# Exploring substitutions in a minibinder against Cmr5

The target was Cmr5, a CRISPR type III-B/RAMP module-associated protein from Gammaproteobacteria, and the starting design was a 91-residue helical minibinder.

Target sequence: MQQTMQQQRAAYALNKVKTASTNPTINQKEYKSYASQLPAMIHTNGLGQAAAFFRAKKGTHLELYKVLSEWLCKDQQPYQGCKDLLEGITTKDLHHYRLAQAEAQMLMDWVKKFAKAYMTGDED

Starting design: MAEIFDSLSPRQQELFLDLLAWYEERIRSAEGEDRARMERARARFRENLREAGGDFERFQHALLQLMIASGLAEEDGFEFNRKRTALFRAQ

Predicted structure:
Amino acid sequence: MQQTMQQQRAAYALNKVKTASTNPTINQKEYKSYASQLPAMIHTNGLGQAAAFFRAKKGTHLELYKVLSEWLCKDQQPYQGCKDLLEGITTKDLHHYRLAQAEAQMLMDWVKKFAKAYMTGDED
Amino acid sequence: MAEIFDSLSPRQQELFLDLLAWYEERIRSAEGEDRARMERARARFRENLREAGGDFERFQHALLQLMIASGLAEEDGFEFNRKRTALFRAQ
């Protein structure tokens, strides 16, 4: 029974983190660290700057970007119909951007929590 | 110039003109697809700026969209962002 948007975010985030935790090409220490960094950067610098920064990197940064991008482009999300988060940011108006930024923060808080719970490594 | 310009502080006006002059030099230096991409982003920015009227938040968003859509190389991307940030923090 899928009921609230918060429950949907949590389910999506858990699935992504668990999948990543079993992927041998993903550095779990980095994933935990960047899963904390991304929501902090959205809060401090805004979604656009955080997304561009993570998208420009390779490896684990890009992996976290893809998690966020896929979510924000789903049906019933601010950037539905866009192929990618940066397409949404560059083509949609301020109203959509504000909704996307709030949504991104709520989703990434779950990703951060589950990364801490399911990923191994020496991350503080 | 756009309606927003008259509502900016003198310092913000100076920084915005500085950013625009820098950006135009980047376009003049660019070639091929890089230049075409920047020209498309500039055209969209001009439209977004016109639509923003005097709304500062819409102006900020339009400028963010220009930065991202331009697809600048890393060093130029950092410089654009530095100029953009300085503009928004100015009083």

The design rested its fourth helix against a largely helical patch of Cmr5. Binder Leu64 lay against target Gly48 and Tyr97, binder Ile68 against Gly48, Leu86 and Thr90, and binder Ala69 against Thr90. Among the polar residues, binder Glu57 formed a salt bridge with target Arg98, binder His61 met Asp93, Leu94 and Tyr97, and binder Gln65 hydrogen-bonded to the target's backbone.

All structures and binding changes here were computed, not measured, and reflect how a predictive model judged each variant's interface. Each step made one substitution in the parent sequence, meaning the best design up to that point.

## Step 1: I68W

With I68W, in helix 4, the design was predicted to bind far worse. The isoleucine had fitted against target Gly48, Leu86 and Thr90, whereas the tryptophan variant could not be placed reliably. The bulky indole may have been hard to accommodate in this version of the interface. Ile68 stayed.

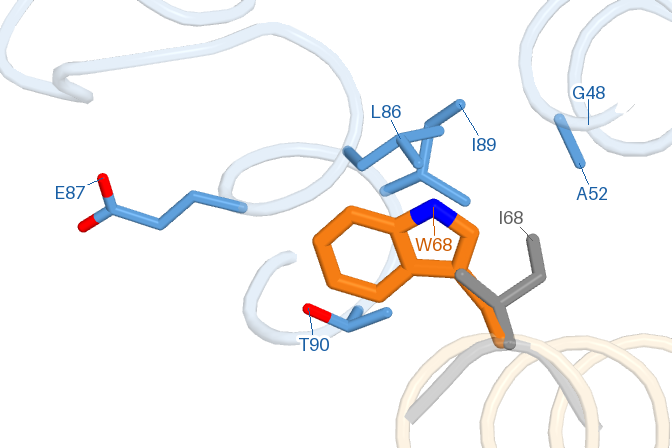
I68W laid onto the parent's pose near target Gly48, Leu86 and Thr90, with the old side chain gray, the new one orange and target residues blue. Each close-up shows one of several predicted models, with close polar atoms joined by dashes; only those that persist from model to model count as bonds in the text.

## Step 2: E57V

Predicted affinity decreased with E57V, also in helix 4. Valine is short and uncharged, so it cannot replace the glutamate's salt bridge to target Arg98. Losing that pairing was a plausible cause, although the variant's position on the target was uncertain. The substitution was dropped.

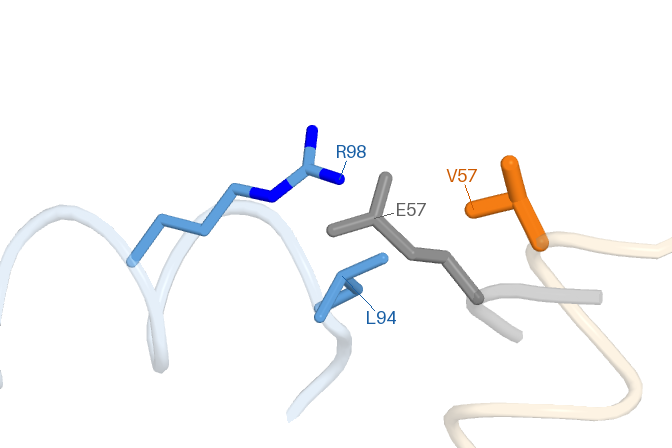
E57V beside target Leu94 and Arg98.

## Step 3: E57H

E57H greatly reduced predicted binding and gave no trustworthy arrangement of the complex. Histidine is polar but, like valine, offers target Arg98 no negative charge. Together, these results suggested that polarity alone was not enough here, and Glu57 was retained.

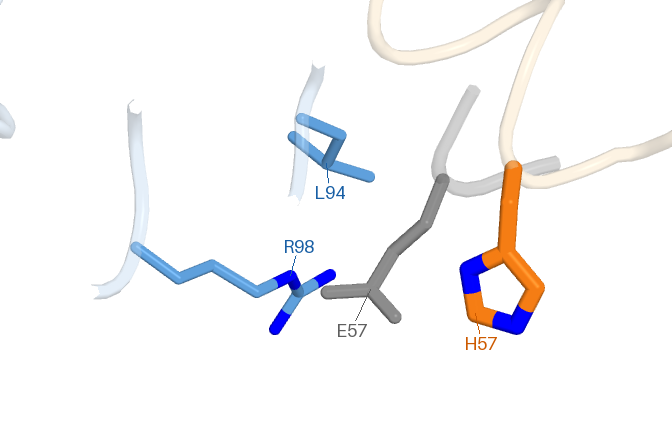
E57H with target Leu94 and Arg98.

## Step 4: L64H

The helix 4 substitution L64H was predicted to bind much worse and was discarded. Leucine had covered target Gly48 and Tyr97, and no dependable pose emerged with histidine. Because glycine has no side chain, it leaves room for a nonpolar group to approach closely, a role that a flat, polar ring probably filled poorly.

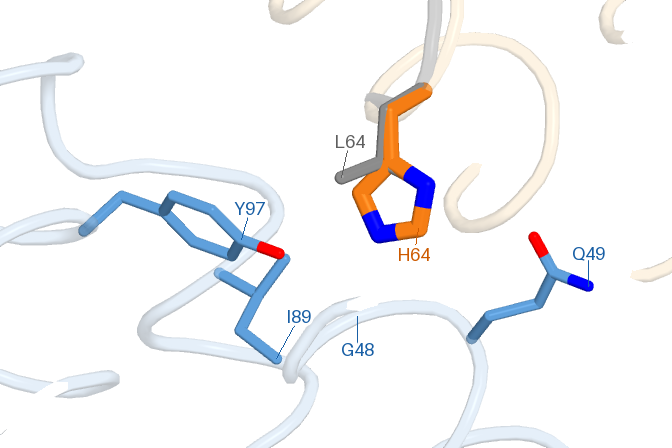
L64H superimposed on the parent's pose, near target Gly48, Gln49, Ile89 and Tyr97.

## Step 5: L64P

Predicted affinity decreased sharply with L64P, and the binding mode was unresolved. Proline lacks both leucine's reach toward target Gly48 and Tyr97 and the backbone amide hydrogen that helps hold a helix together. It may therefore have disturbed helix 4 as well as its packing. The parent sequence stood.

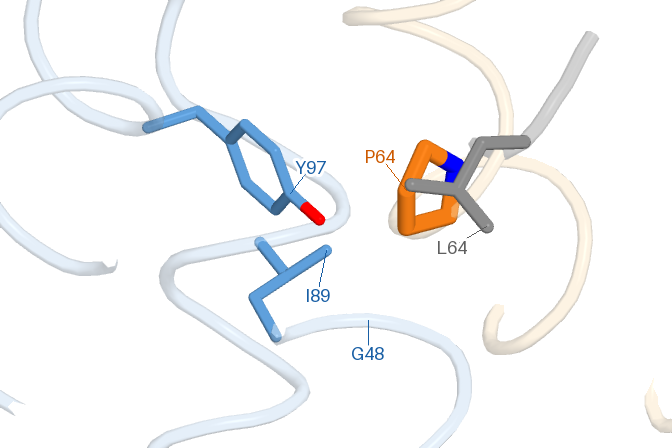
L64P laid onto the parent's pose beside target Gly48, Ile89 and Tyr97.

## Step 6: N81S

With N81S, in helix 5, the design was predicted to bind far better. Asparagine had only grazed target Gln49, while serine formed a hydrogen bond to it. Hydrogen bonds depend on distance and angle, and the shorter side chain probably placed its polar group more suitably. N81S was carried forward in the parent sequence.

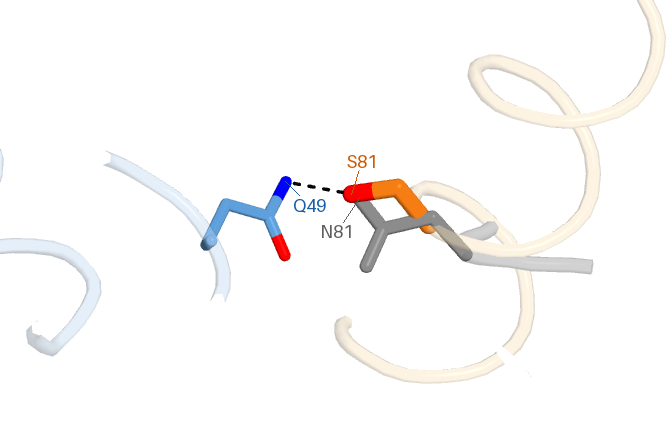
N81S next to target Gln49.

## Step 7: I68M

Back in helix 4, I68M reduced predicted binding. Methionine kept the contacts with target Gly48 and Leu86 and reached Ala52 and Ile89, but lost Thr90. That loss, or the cost of ordering a flexible side chain, may have outweighed the new packing. Isoleucine remained.

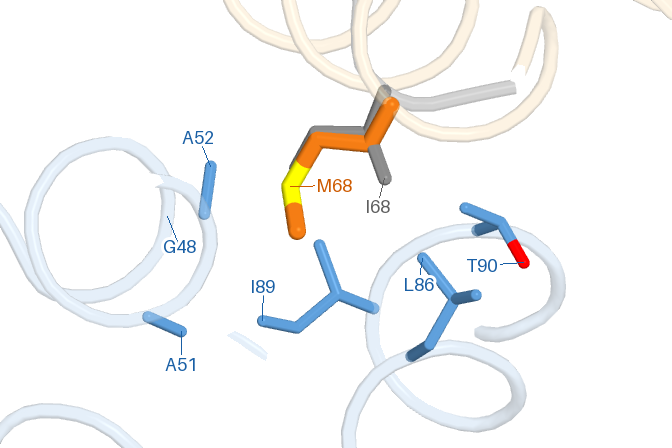
I68M among target Gly48, Ala52, Leu86, Ile89 and Thr90.

## Step 8: L64N

L64N caused a large decrease in predicted affinity, leaving no reliable placement on the target. Asparagine is roughly leucine's shape, but would bring a polar amide against target Gly48 and Tyr97. Taken with histidine and proline, it suggested that position 64 needed a nonpolar residue that also favors a helix. Leu64 was kept.

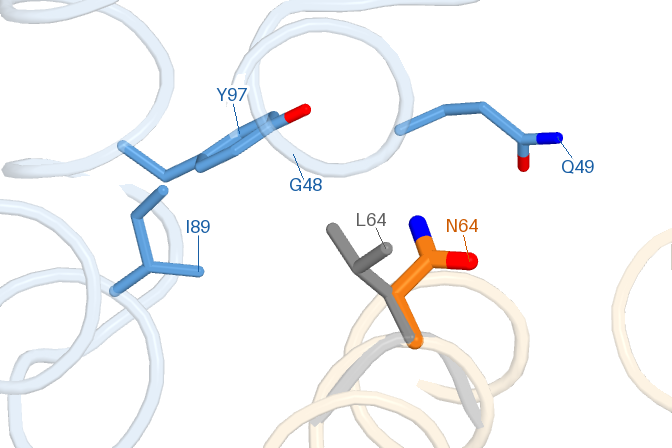
L64N overlaid on the parent's pose, with target Gly48, Gln49, Ile89 and Tyr97.

## Step 9: Q65M

The Q65M variant, altered in helix 4, was predicted to bind worse and was set aside. In the parent sequence, glutamine hydrogen-bonded to the backbone of target Ile89 and Lys92 and leaned on Thr90. Methionine preserved only the Thr90 contact.

Elsewhere, binder Ile68 gained contact with target Ile89 and binder Phe78 with target Phe53, while binder Ala69 lost Thr90. The extra packing apparently could not make up for the missing hydrogen bonds.

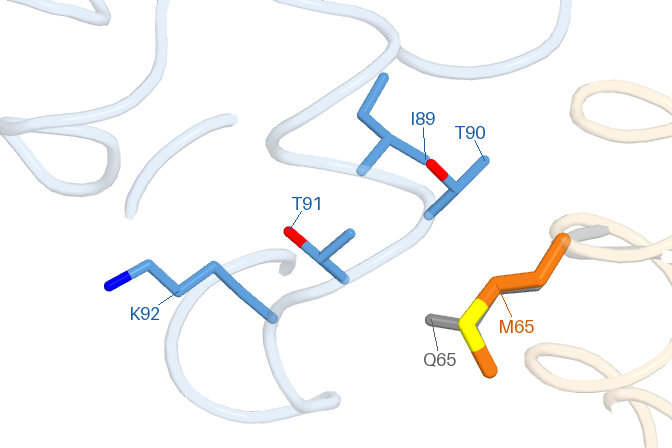
Q65M alongside target Ile89, Thr90, Thr91 and Lys92.

## Step 10: A69Y

Predicted binding was greatly reduced by A69Y, in helix 4. Alanine's methyl group had sat directly against target Thr90, and the tyrosine variant had no well-defined pose. Crowding by the large ring was a reasonable explanation, though only this replacement was tried. Ala69 stayed.

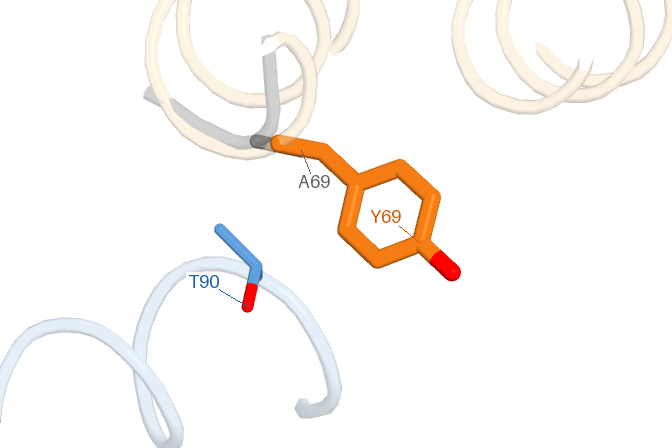
A69Y beside target Thr90.

## Step 11: H61F

Predicted affinity increased with H61F, in helix 4. Phenylalanine met the same target residues as histidine, namely Asp93, Leu94 and Tyr97, and binder Phe78 gained contact with target Phe53. A fully nonpolar ring probably suited the leucine and tyrosine surfaces better, with no ring nitrogens to pull away from water. H61F joined N81S in the parent sequence.

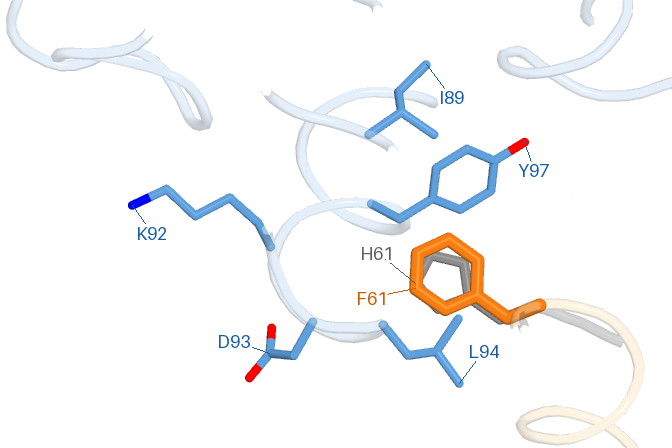
H61F with target Asp93, Leu94 and Tyr97.

## Step 12: R58E

R58E left predicted binding essentially unchanged. The helix 4 arginine had merely brushed target Leu94, and glutamate settled against it more fully. Tolerance of a charge reversal suggested that this position contributed little electrostatically. The parent sequence kept Arg58.

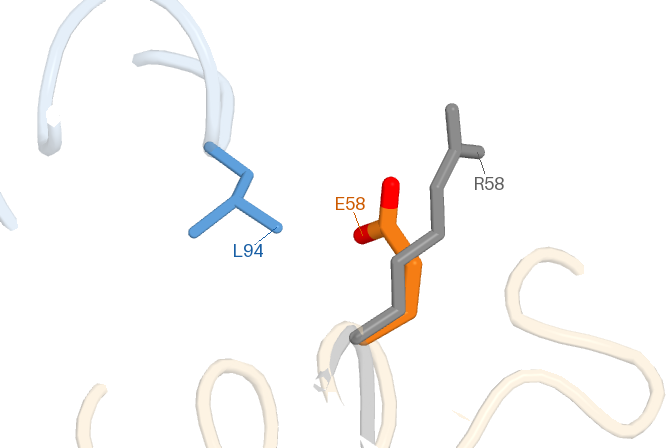
R58E near target Leu94.

## Step 13: G77L

In helix 5, G77L improved predicted binding. Glycine had made no consistent contact, whereas leucine lay against target Ala52 and Phe53. Covering this nonpolar patch, perhaps helped by leucine's stronger preference for helices, seemed to outweigh the loss of a hydrogen bond between binder Arg84 and target Gln49. G77L was added to the parent sequence.

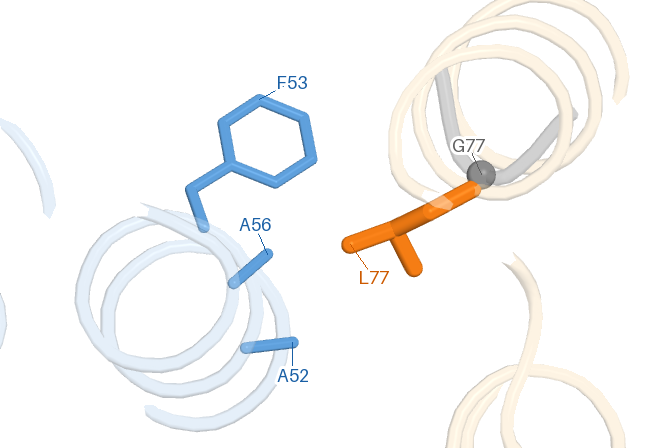
G77L facing target Ala52, Phe53 and Ala56.

## Step 14: L77F

At the same position, L77F was predicted to bind worse. Phenylalanine touched target Ala52 and Phe53 as leucine had, and binder Arg84 regained its hydrogen bond to target Gln49. The contacts therefore did not explain the decrease. Leu77 was retained.

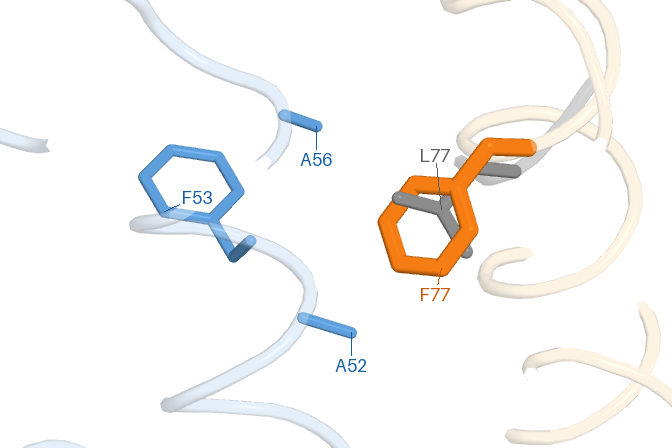
L77F facing target Ala52, Phe53 and Ala56.

## Step 15: R44N

Predicted affinity stayed about level with R44N, in helix 3. Arginine had only skimmed target Thr90 and Thr91, and asparagine made no lasting contact, although binder Ser81 gained packing against target Gln49. Position 44 appeared peripheral, and the substitution was not adopted.

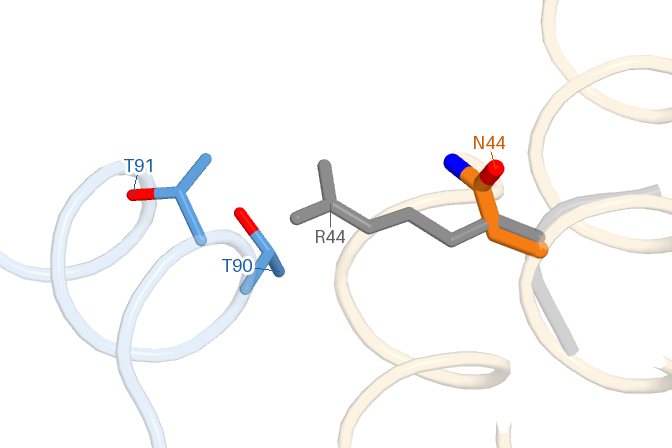
R44N near target Thr90 and Thr91.

## Step 16: I68W

Made again in the current parent sequence, I68W left predicted binding about unchanged and was not carried forward. Tryptophan lost isoleucine's contact with target Thr90, kept Gly48 and Leu86, and hydrogen-bonded to the Gly48 backbone. It also reached target Ala51, Ala52, Arg55, Tyr65, Leu85 and Ile89. Binder Gln65 gained packing against target Ile89, and binder Arg84 and Thr85 gained hydrogen bonds to target Gln49, while binder Ala69 lost Thr90.

A broader footprint thus brought no predicted benefit, yet the heavy penalty of step 1 had disappeared. The intervening substitutions may together have anchored the binder well enough to accommodate the ring.

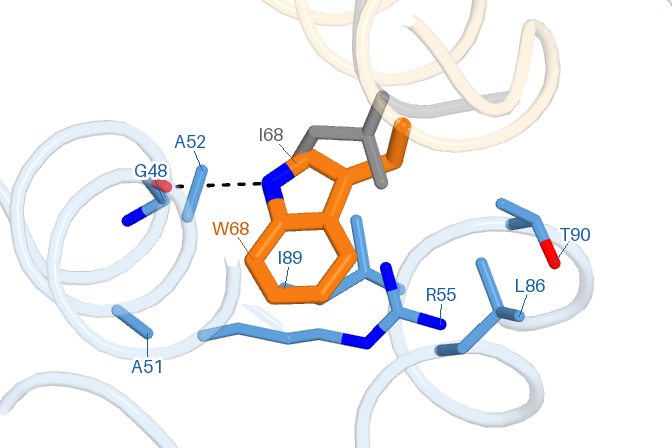
I68W among target Gly48, Ala51, Ala52, Arg55, Leu86, Ile89 and Thr90.

## The resulting design

The best design combined N81S, H61F and G77L. It was predicted to bind far better than the starting design, and its interface was modelled with confidence.

Final sequence: MAEIFDSLSPRQQELFLDLLAWYEERIRSAEGEDRARMERARARFRENLREAGGDFERFQFALLQLMIASGLAEEDLFEFSRKRTALFRAQ

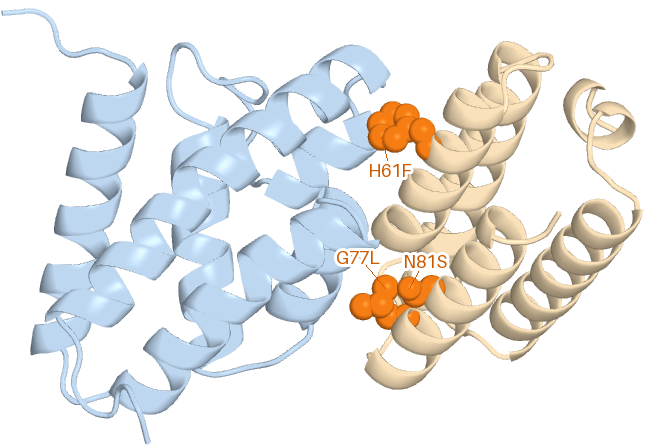
The whole final complex, with Cmr5 pale blue, the binder pale orange and the side chains from H61F, G77L and N81S as orange spheres.

## What this target wants from a binder

On binder helix 4, the predictions favored nonpolar packing supported by specific polar contacts. Phe61 supplied an aromatic ring against target Leu94 and Tyr97, while binder Leu64 and Ile68 provided aliphatic cover around target Gly48. Binder Glu57 offered a negative charge to target Arg98, binder Gln65 an amide to the backbone of Ile89 and Lys92, and binder Ala69 a small side chain beside Thr90.

On helix 5, they favored leucine at 77 against target Ala52 and Phe53, and a small hydrogen-bonding serine at 81 for target Gln49. In the final model, binder Phe78 also met Phe53 and binder Glu74 formed a salt bridge with target Lys57, though neither position was varied.

The predictions argued against polar residues or proline at 64, removing the charge at 57 or the amide at 65, methionine at 68, tyrosine at 69, and enlarging leucine to phenylalanine at 77. Tryptophan at 68 was neutral at best, and its effect depended on the rest of the sequence.